The target was fatty acid binding protein 6 from Estrildidae.

Target sequence: MAFSGKYEFEGDENYDAFVQKIGLPSDKVEMGRNCKIVTEVVQNGNDFTWTQHFPGGRTTTNTFTVGKEADMETMGGKKFKATVKMEDGKLVADFPNYRHTAEICGGKLVEISTSSGVVYKRTSKKIA

Starting nanobody, numbered sequentially along the chain: EVQLVESGGGLVQAGGSLRLSCVASGIIDGDSSRAWYRQPPGNERDWVATIGSSSTRYADSVKGRFTVSRDNAKNTLYLQMNSLEPEDTATYYCWDFDLFIWGQGTLVTVSS

A model of the two together, with the target as the first chain:
């Protein structure tokens, strides 16, 4: 239950360096700049429902079980496969040249994206 | 299932040119954002160039020498590489930002 809650974006670190390093196209750079996502997490043991509410009203929901390959969906509706692991209290998704982690730190949801040695951090405060 | 297949790599002398191709072998969105990366021997995979629906971007190390383009009718992404230097020696990979897939790579060797 450590992750269960509703979290509202409150800030980030290193966005410009990260998007430049990964070569993110200009339209996606502007979409992601100070993107005020509200994240709802329902955790039942190893089973997660991870819902993201984006500015403009779009909502994306992903379900996964720790350690099992899951079908996932991006904000743009594109399908992909991922296995989410639990490591030292962190949820971890590894891809070639990209790593995403999520953890609860001080009651806040902290998400770290790493690519080619450059780290991007998002922090969201718990609101419910 | 979509696969990305790179081709056009080879041995070229410094100052020369090569054109790389990345063909998608399935149904893709013509507006998808795609990129070229390269991995020099013994190093991490580095971003080279990106083409989006309405823009292109280049790493500083290749600006003015490399041009990314695409032909949506052929489901093909191109990288025109001019004024090649030995430091451009790498395996070049095609990447799709929407599908999160890589190609298998094509080797470019630039000799002095």
């Amino acid at each position: 239950m450590a992750f269960s809650g509703k979290y509202e974006f409150e800030g980030d670190e290193n966005y410009d360096a990260f998007v430049q390093k990964i070569g993110l196209p200009s339209d996606k750079v502007e979409m992601g700049r100070n993107c005020k996502i509200v994240t709802e997490v329902v955790q039942n043991g190893n089973d997660f429902t991870w819902t993201q509410h984006f500015p403009g009203g779009r909502t994306t929901t992903n379900t996964f079980t720790v350690g099992k390959e899951a079908d996932m969906e991006t904000m743009g509706g594109k399908k992909f496969k991922a296995t989410v692991k639990m490591e030292d209290g962190k949820l971890v998704a590894d891809f070639p040249n990209y790593r995403h982690t999520a953890e609860i730190c001080g009651g806040k949801l902290v998400e770290i994206s790493t690519s080619s040695g450059v780290v991007y951090k998002r922090t969201s405060k718990k609101i419910a | 299932e979509v696969q990305l297949v790179e081709s056009g790599g080879g041995l070229v002398q410094a100052g020369g040119s090569l054109r790389l191709s990345c063909v998608a072998s399935g149904i893709i969105d013509g507006d998808s954002s795609r990129a070229w990366y390269r991995q020099p021997p013994g190093n991490e995979r580095d971003w080279v160039a990106t083409i989006g629906s309405s823009s292109t971007r280049y790493a500083d190390s290749v600006k003015g020498r490399f041009t990314v383009s695409r032909d949506n009718a052929k489901n093909t992404l191109y990288l025109q590489m001019n004024s090649l230097e030995p430091e451009d020696t790498a395996t070049y990979y095609c990447w799709d930002f929407d599908l999160f897939i890589w190609g298998q790579g094509t080797l470019v060797t630039v000799s002095s």

All structures and binding effects described here, however plausible, were computed rather than measured.

## Mutant 1: D98N

D98N was predicted to bind more loosely than the starting design. In the binder's CDR3, D98 had formed a salt bridge with target K28 and rested against target K78. The mutant could not be placed reliably on the target. Asparagine keeps the size of aspartate but not its charge, suggesting that the charge mattered.

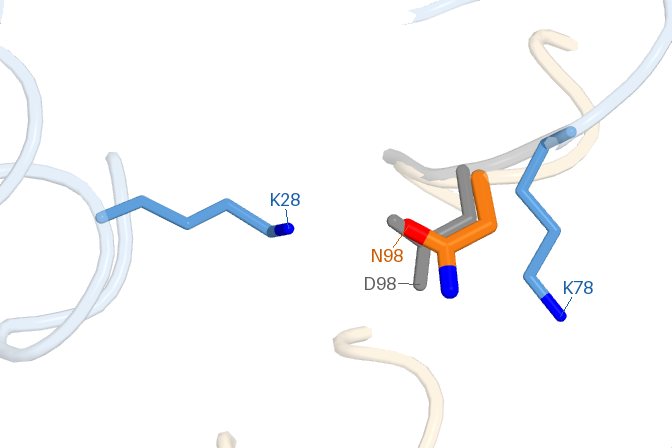
D98N overlaid on the earlier design's pose near target K28 and K78, with the old side chain gray, the new one orange and target residues blue. These views use one predicted model apiece and draw its polar contacts as dashes; the text goes by what most predictions agree on, which may be fewer bonds.

## Mutant 2: S33T

The binder was changed by S33T, and predicted binding was impaired. Both serine and threonine at this CDR1 position touched target P25, but binder F97 lost its contact with that proline. The branched side chain may have disturbed the fit around it.

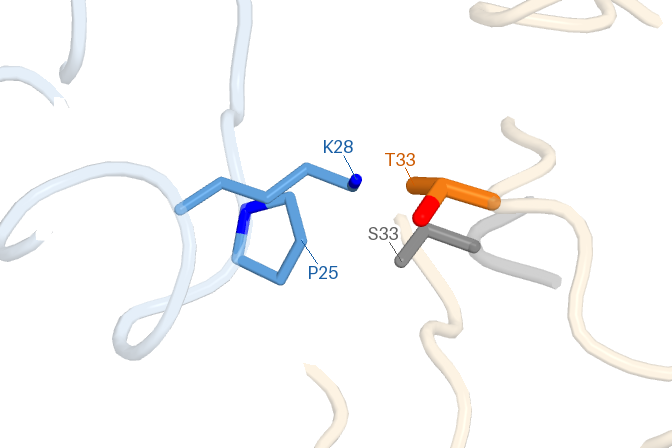
S33T beside target P25 and K28.

## Mutant 3: F97W

For predicted binding, F97W was beneficial, and the mutant became the current lead. In CDR3, F97 had lain against target G23, L24 and P25. Tryptophan also reached I22 and hydrogen-bonded to the G23 backbone, so its larger ring and NH donor probably both helped.

Elsewhere, binder Y37 gained a hydrogen bond and packing with target N97, and binder E44 replaced R45 in bonding to target S116. Binder D29 lost its salt bridge with target K78.

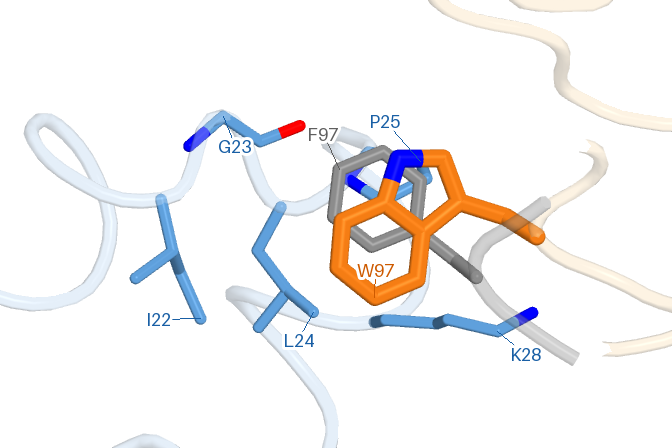
F97W with target I22, G23, L24, P25 and K28.

## Mutant 4: T50L

The T50L mutant was dropped, with far weaker predicted binding than the current lead. In CDR2, T50 had hydrogen-bonded to the backbone of target G23 and nestled against P25. Leucine, which is bulkier and cannot make that bond, gave no dependable binding pose.

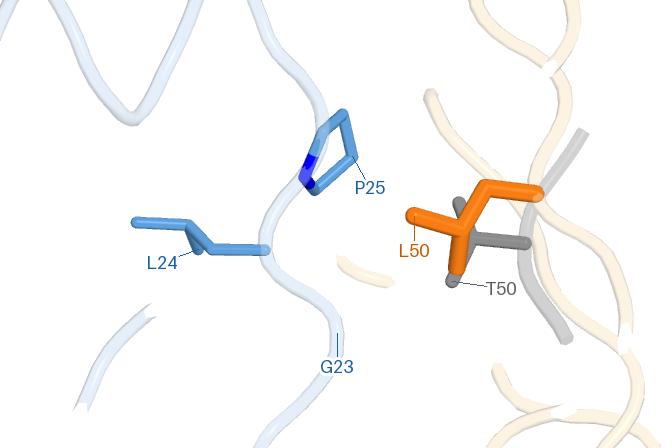
T50L near target G23, L24 and P25.

## Mutant 5: S33A/R57H

Against the current lead, S33A/R57H was computed to be strongly negative for binding. Binder S33 had touched target P25, while R57 in CDR2 had hydrogen-bonded to target Q20 and the L24 backbone. The mutant's placement was uncertain, and this pairing could not show which edit was responsible.

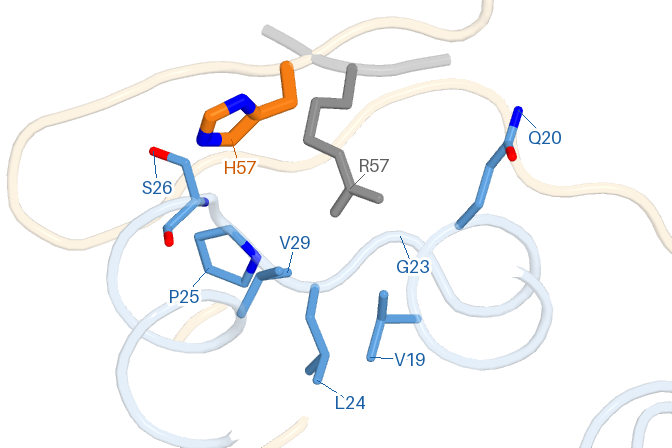
R57H beside target Q20 and the G23–S26 stretch.

## Mutant 6: S33N/L99D

S33N/L99D was predicted to bind more tightly and became the current lead. Binder N33 kept the contact with target P25. In CDR3, L99 had only grazed target K79, whereas D99 formed a salt bridge with K78. An acid plausibly suited these lysines better than leucine, although the gain could not be divided between the edits.

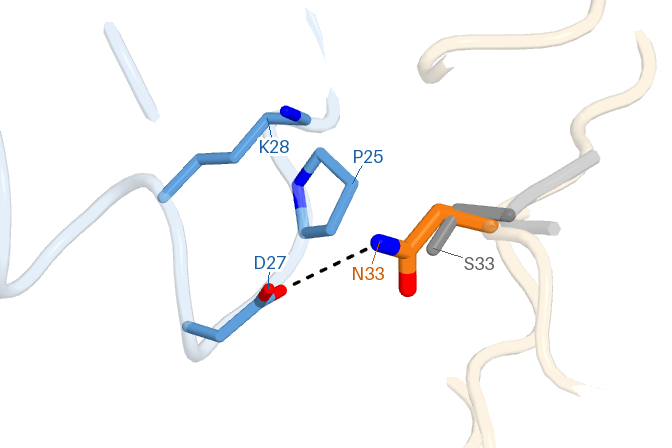
S33N near target P25, D27 and K28.

## Mutant 7: D99E

Changing the binder by D99E had no net effect on predicted binding, so D99 was retained. Glutamate preserved the salt bridge with target K78 and also lay along that lysine. Acids of either length apparently served.

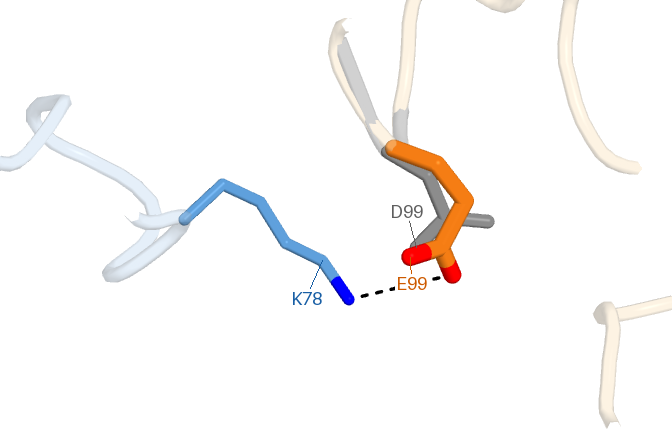
D99E beside target K78.

## Mutant 8: T50V

In the predictions, T50V was highly detrimental to binding. Binder T50 had bonded to the target G23 backbone and touched P25, but no credible pose emerged with valine. Valine has nearly the shape of threonine without the hydroxyl, so the missing hydrogen bond probably explained both this result and that of leucine.

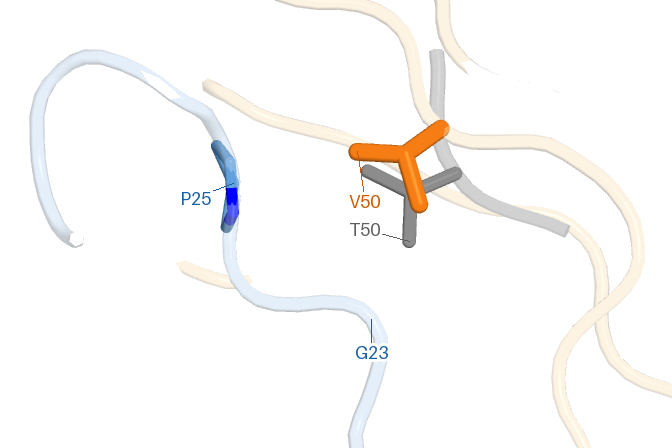
T50V next to target G23 and P25.

## Mutant 9: W97L

The W97L mutant was set aside, being predicted to bind far worse. Binder W97 had covered target I22 through P25 and bonded to the G23 backbone, whereas leucine left the pose unresolved. Alongside the phenylalanine result, this suggested that the site needed a broad aromatic surface, preferably with a hydrogen-bond donor.

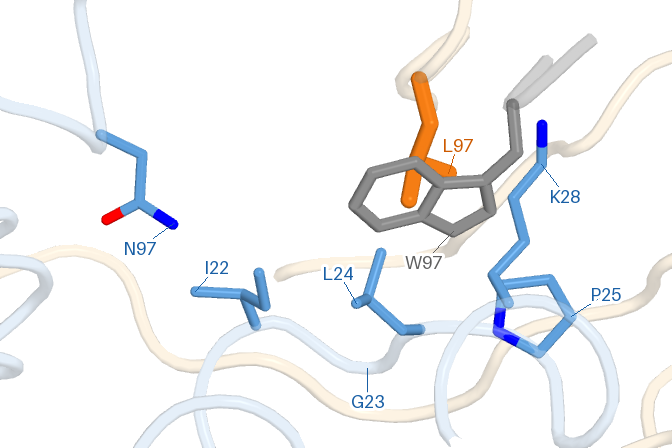
W97L with target I22–P25, K28 and N97.

## Mutant 10: D99Q

Compared with the current lead, D99Q was computed to be sharply unfavorable for binding. The salt bridge with target K78 gave way to a glancing contact. Binder Y37 lost its hold on target N97 and binder E44 its bond to target S116, while binder D46 gained a salt bridge with target K21. Since the similarly sized glutamate had been tolerated, loss of charge was the likely cause.

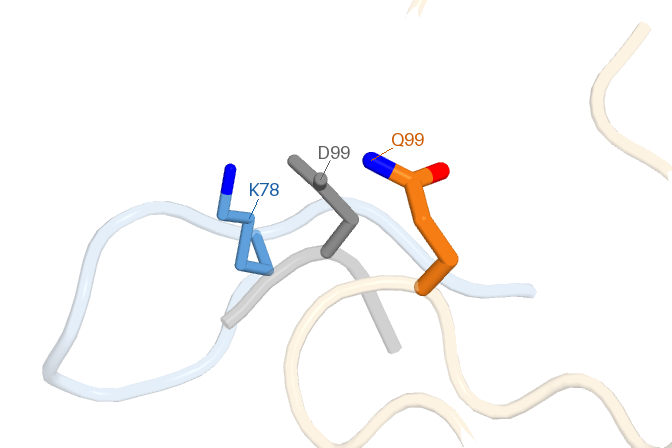
D99Q beside target K78.

## Mutant 11: D98K

D98K was predicted to bind much more loosely than the current lead. Binder D98 had paired with target K28, and the mutant could not be positioned with any certainty. Lysine presumably turned attraction into repulsion, consistent with the milder penalty for neutral asparagine in the starting design.

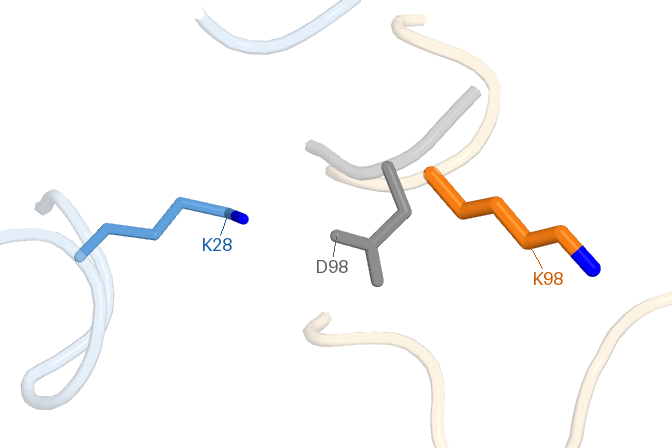
D98K near target K28.

## Mutant 12: Y58P

The binder was changed by Y58P, with essentially no effect on predicted binding, and the edit was not kept. In CDR2, Y58 had only brushed target Q20, and proline made no lasting contact. Binder W47 lost contact with target Q20 and K21, and binder W97 lost its bond to target G23. The contacts did not explain why these losses cost so little.

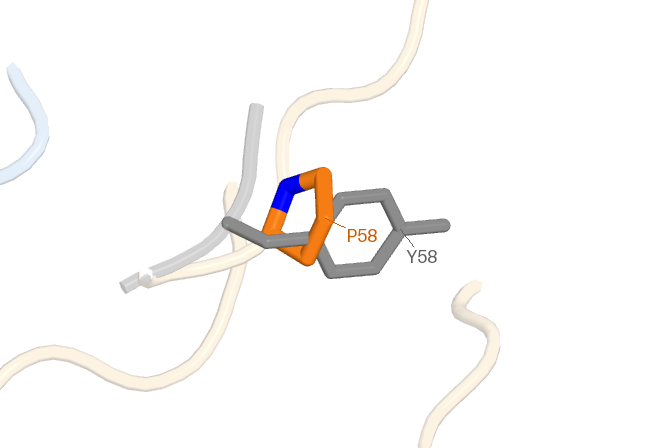
Y58P, with no target residue close enough to be drawn.

## Mutant 13: N33T

For modelled binding, N33T was severely detrimental. Binder N33 had sat against target P25, but the threonine mutant had no trustworthy pose. Threonine had now fared worse than both serine and asparagine, suggesting that branching close to the backbone fitted poorly here.

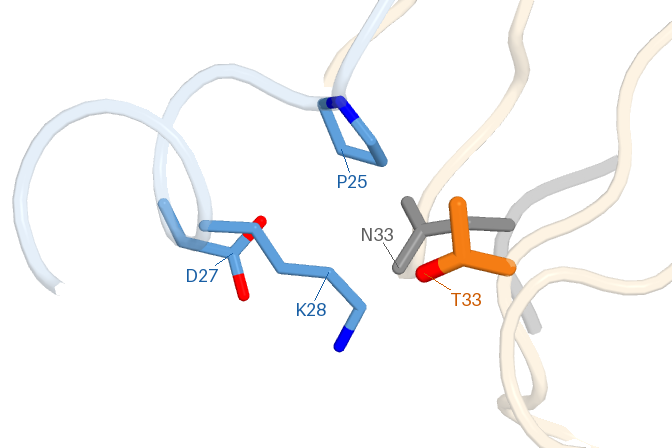
N33T near target P25, D27 and K28.

## Mutant 14: F100S

The F100S mutant was discarded, with weaker predicted binding. In the current lead's CDR3, F100 had leaned on target T74, whereas serine touched F80. Binder D99 gained packing against target K78, but binder W47 lost target K21 and binder W97 lost its bond to target G23. Serine probably offered too little nonpolar surface.

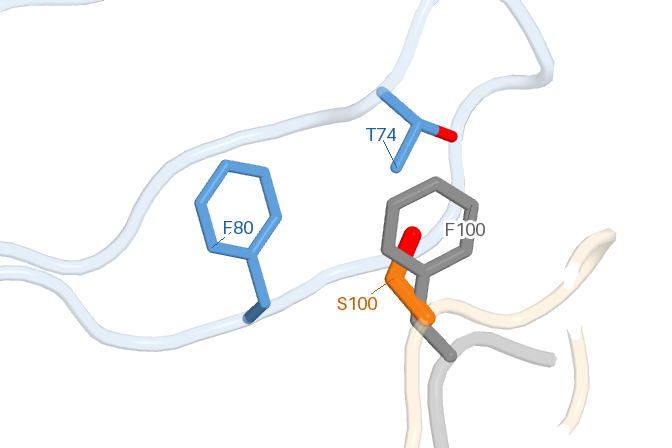
F100S with target T74 and F80.

## Mutant 15: F100L

Against the current lead, F100L was computed to be positive for binding and was carried forward. The side chain's contact moved from target T74 to F80. Serine had also reached F80, so that contact alone was insufficient. Leucine may have fitted the ring better than phenylalanine while burying more nonpolar surface than serine.

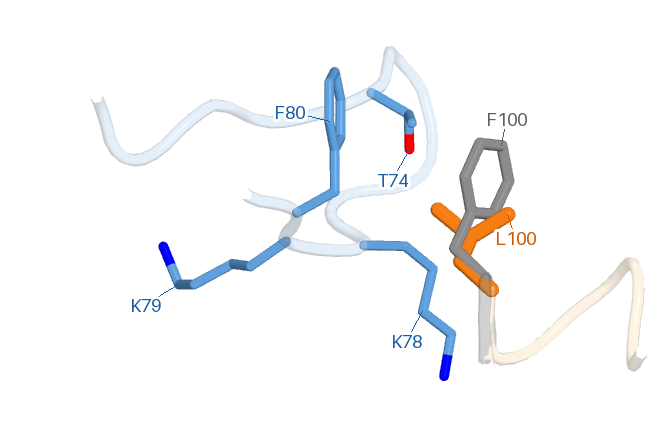
F100L with target T74, K78, K79 and F80.

## Mutant 16: I28T/R57H

I28T/R57H was predicted to bind on par with the current lead and was not adopted. Binder position 28, in CDR1, made no persistent target contact with either side chain. Binder H57 gave up the hydrogen bonds to target Q20 and L24, only skimming G23, L24 and P25. Those bonds therefore seemed dispensable here, hinting that S33A had driven the loss in mutant 5, although the backgrounds differed.

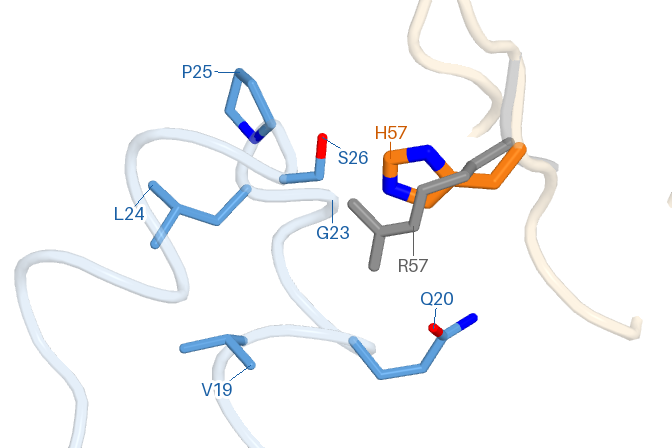
R57H near target V19, Q20 and G23–S26.

## The resulting design

The best design was mutant 15, carrying S33N/F97W/L99D/F100L. It was predicted to bind far better than the starting nanobody, with a confidently modelled interface.

Final sequence: EVQLVESGGGLVQAGGSLRLSCVASGIIDGDSNRAWYRQPPGNERDWVATIGSSSTRYADSVKGRFTVSRDNAKNTLYLQMNSLEPEDTATYYCWDWDDLIWGQGTLVTVSS

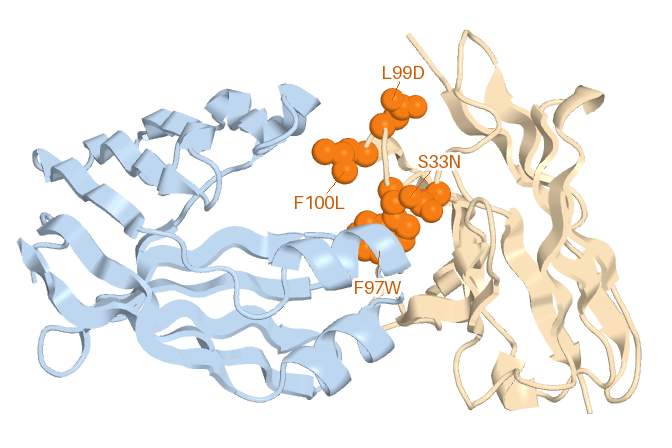
The whole final complex, with the target pale blue, the binder pale orange and side chains that differ from the start as orange spheres.

The predictions favored a binder that enclosed target I22–P25. This called for a large aromatic residue at binder position 97, best tryptophan, and a hydroxyl-bearing threonine at 50, both bonding to the target G23 backbone. Asparagine suited binder position 33, where it finally touched target P25 and hydrogen-bonded to D27. Acids at binder positions 98 and 99 paired with target K28 and K78, and leucine at 100 met target F80.

The framework supplied further modelled contacts, though these were not tested by edits. Binder W47 lay on target Q20–G23, binder Y37, R45 and W102 met target P96 or N97, and binder E44 and D46 bonded to target S116.

Binder positions 28, 57 and 58 appeared more tolerant. The predictions disfavored removing either acid's charge, placing aliphatic residues at 50 or leucine at 97, and using threonine at 33 or serine at 100.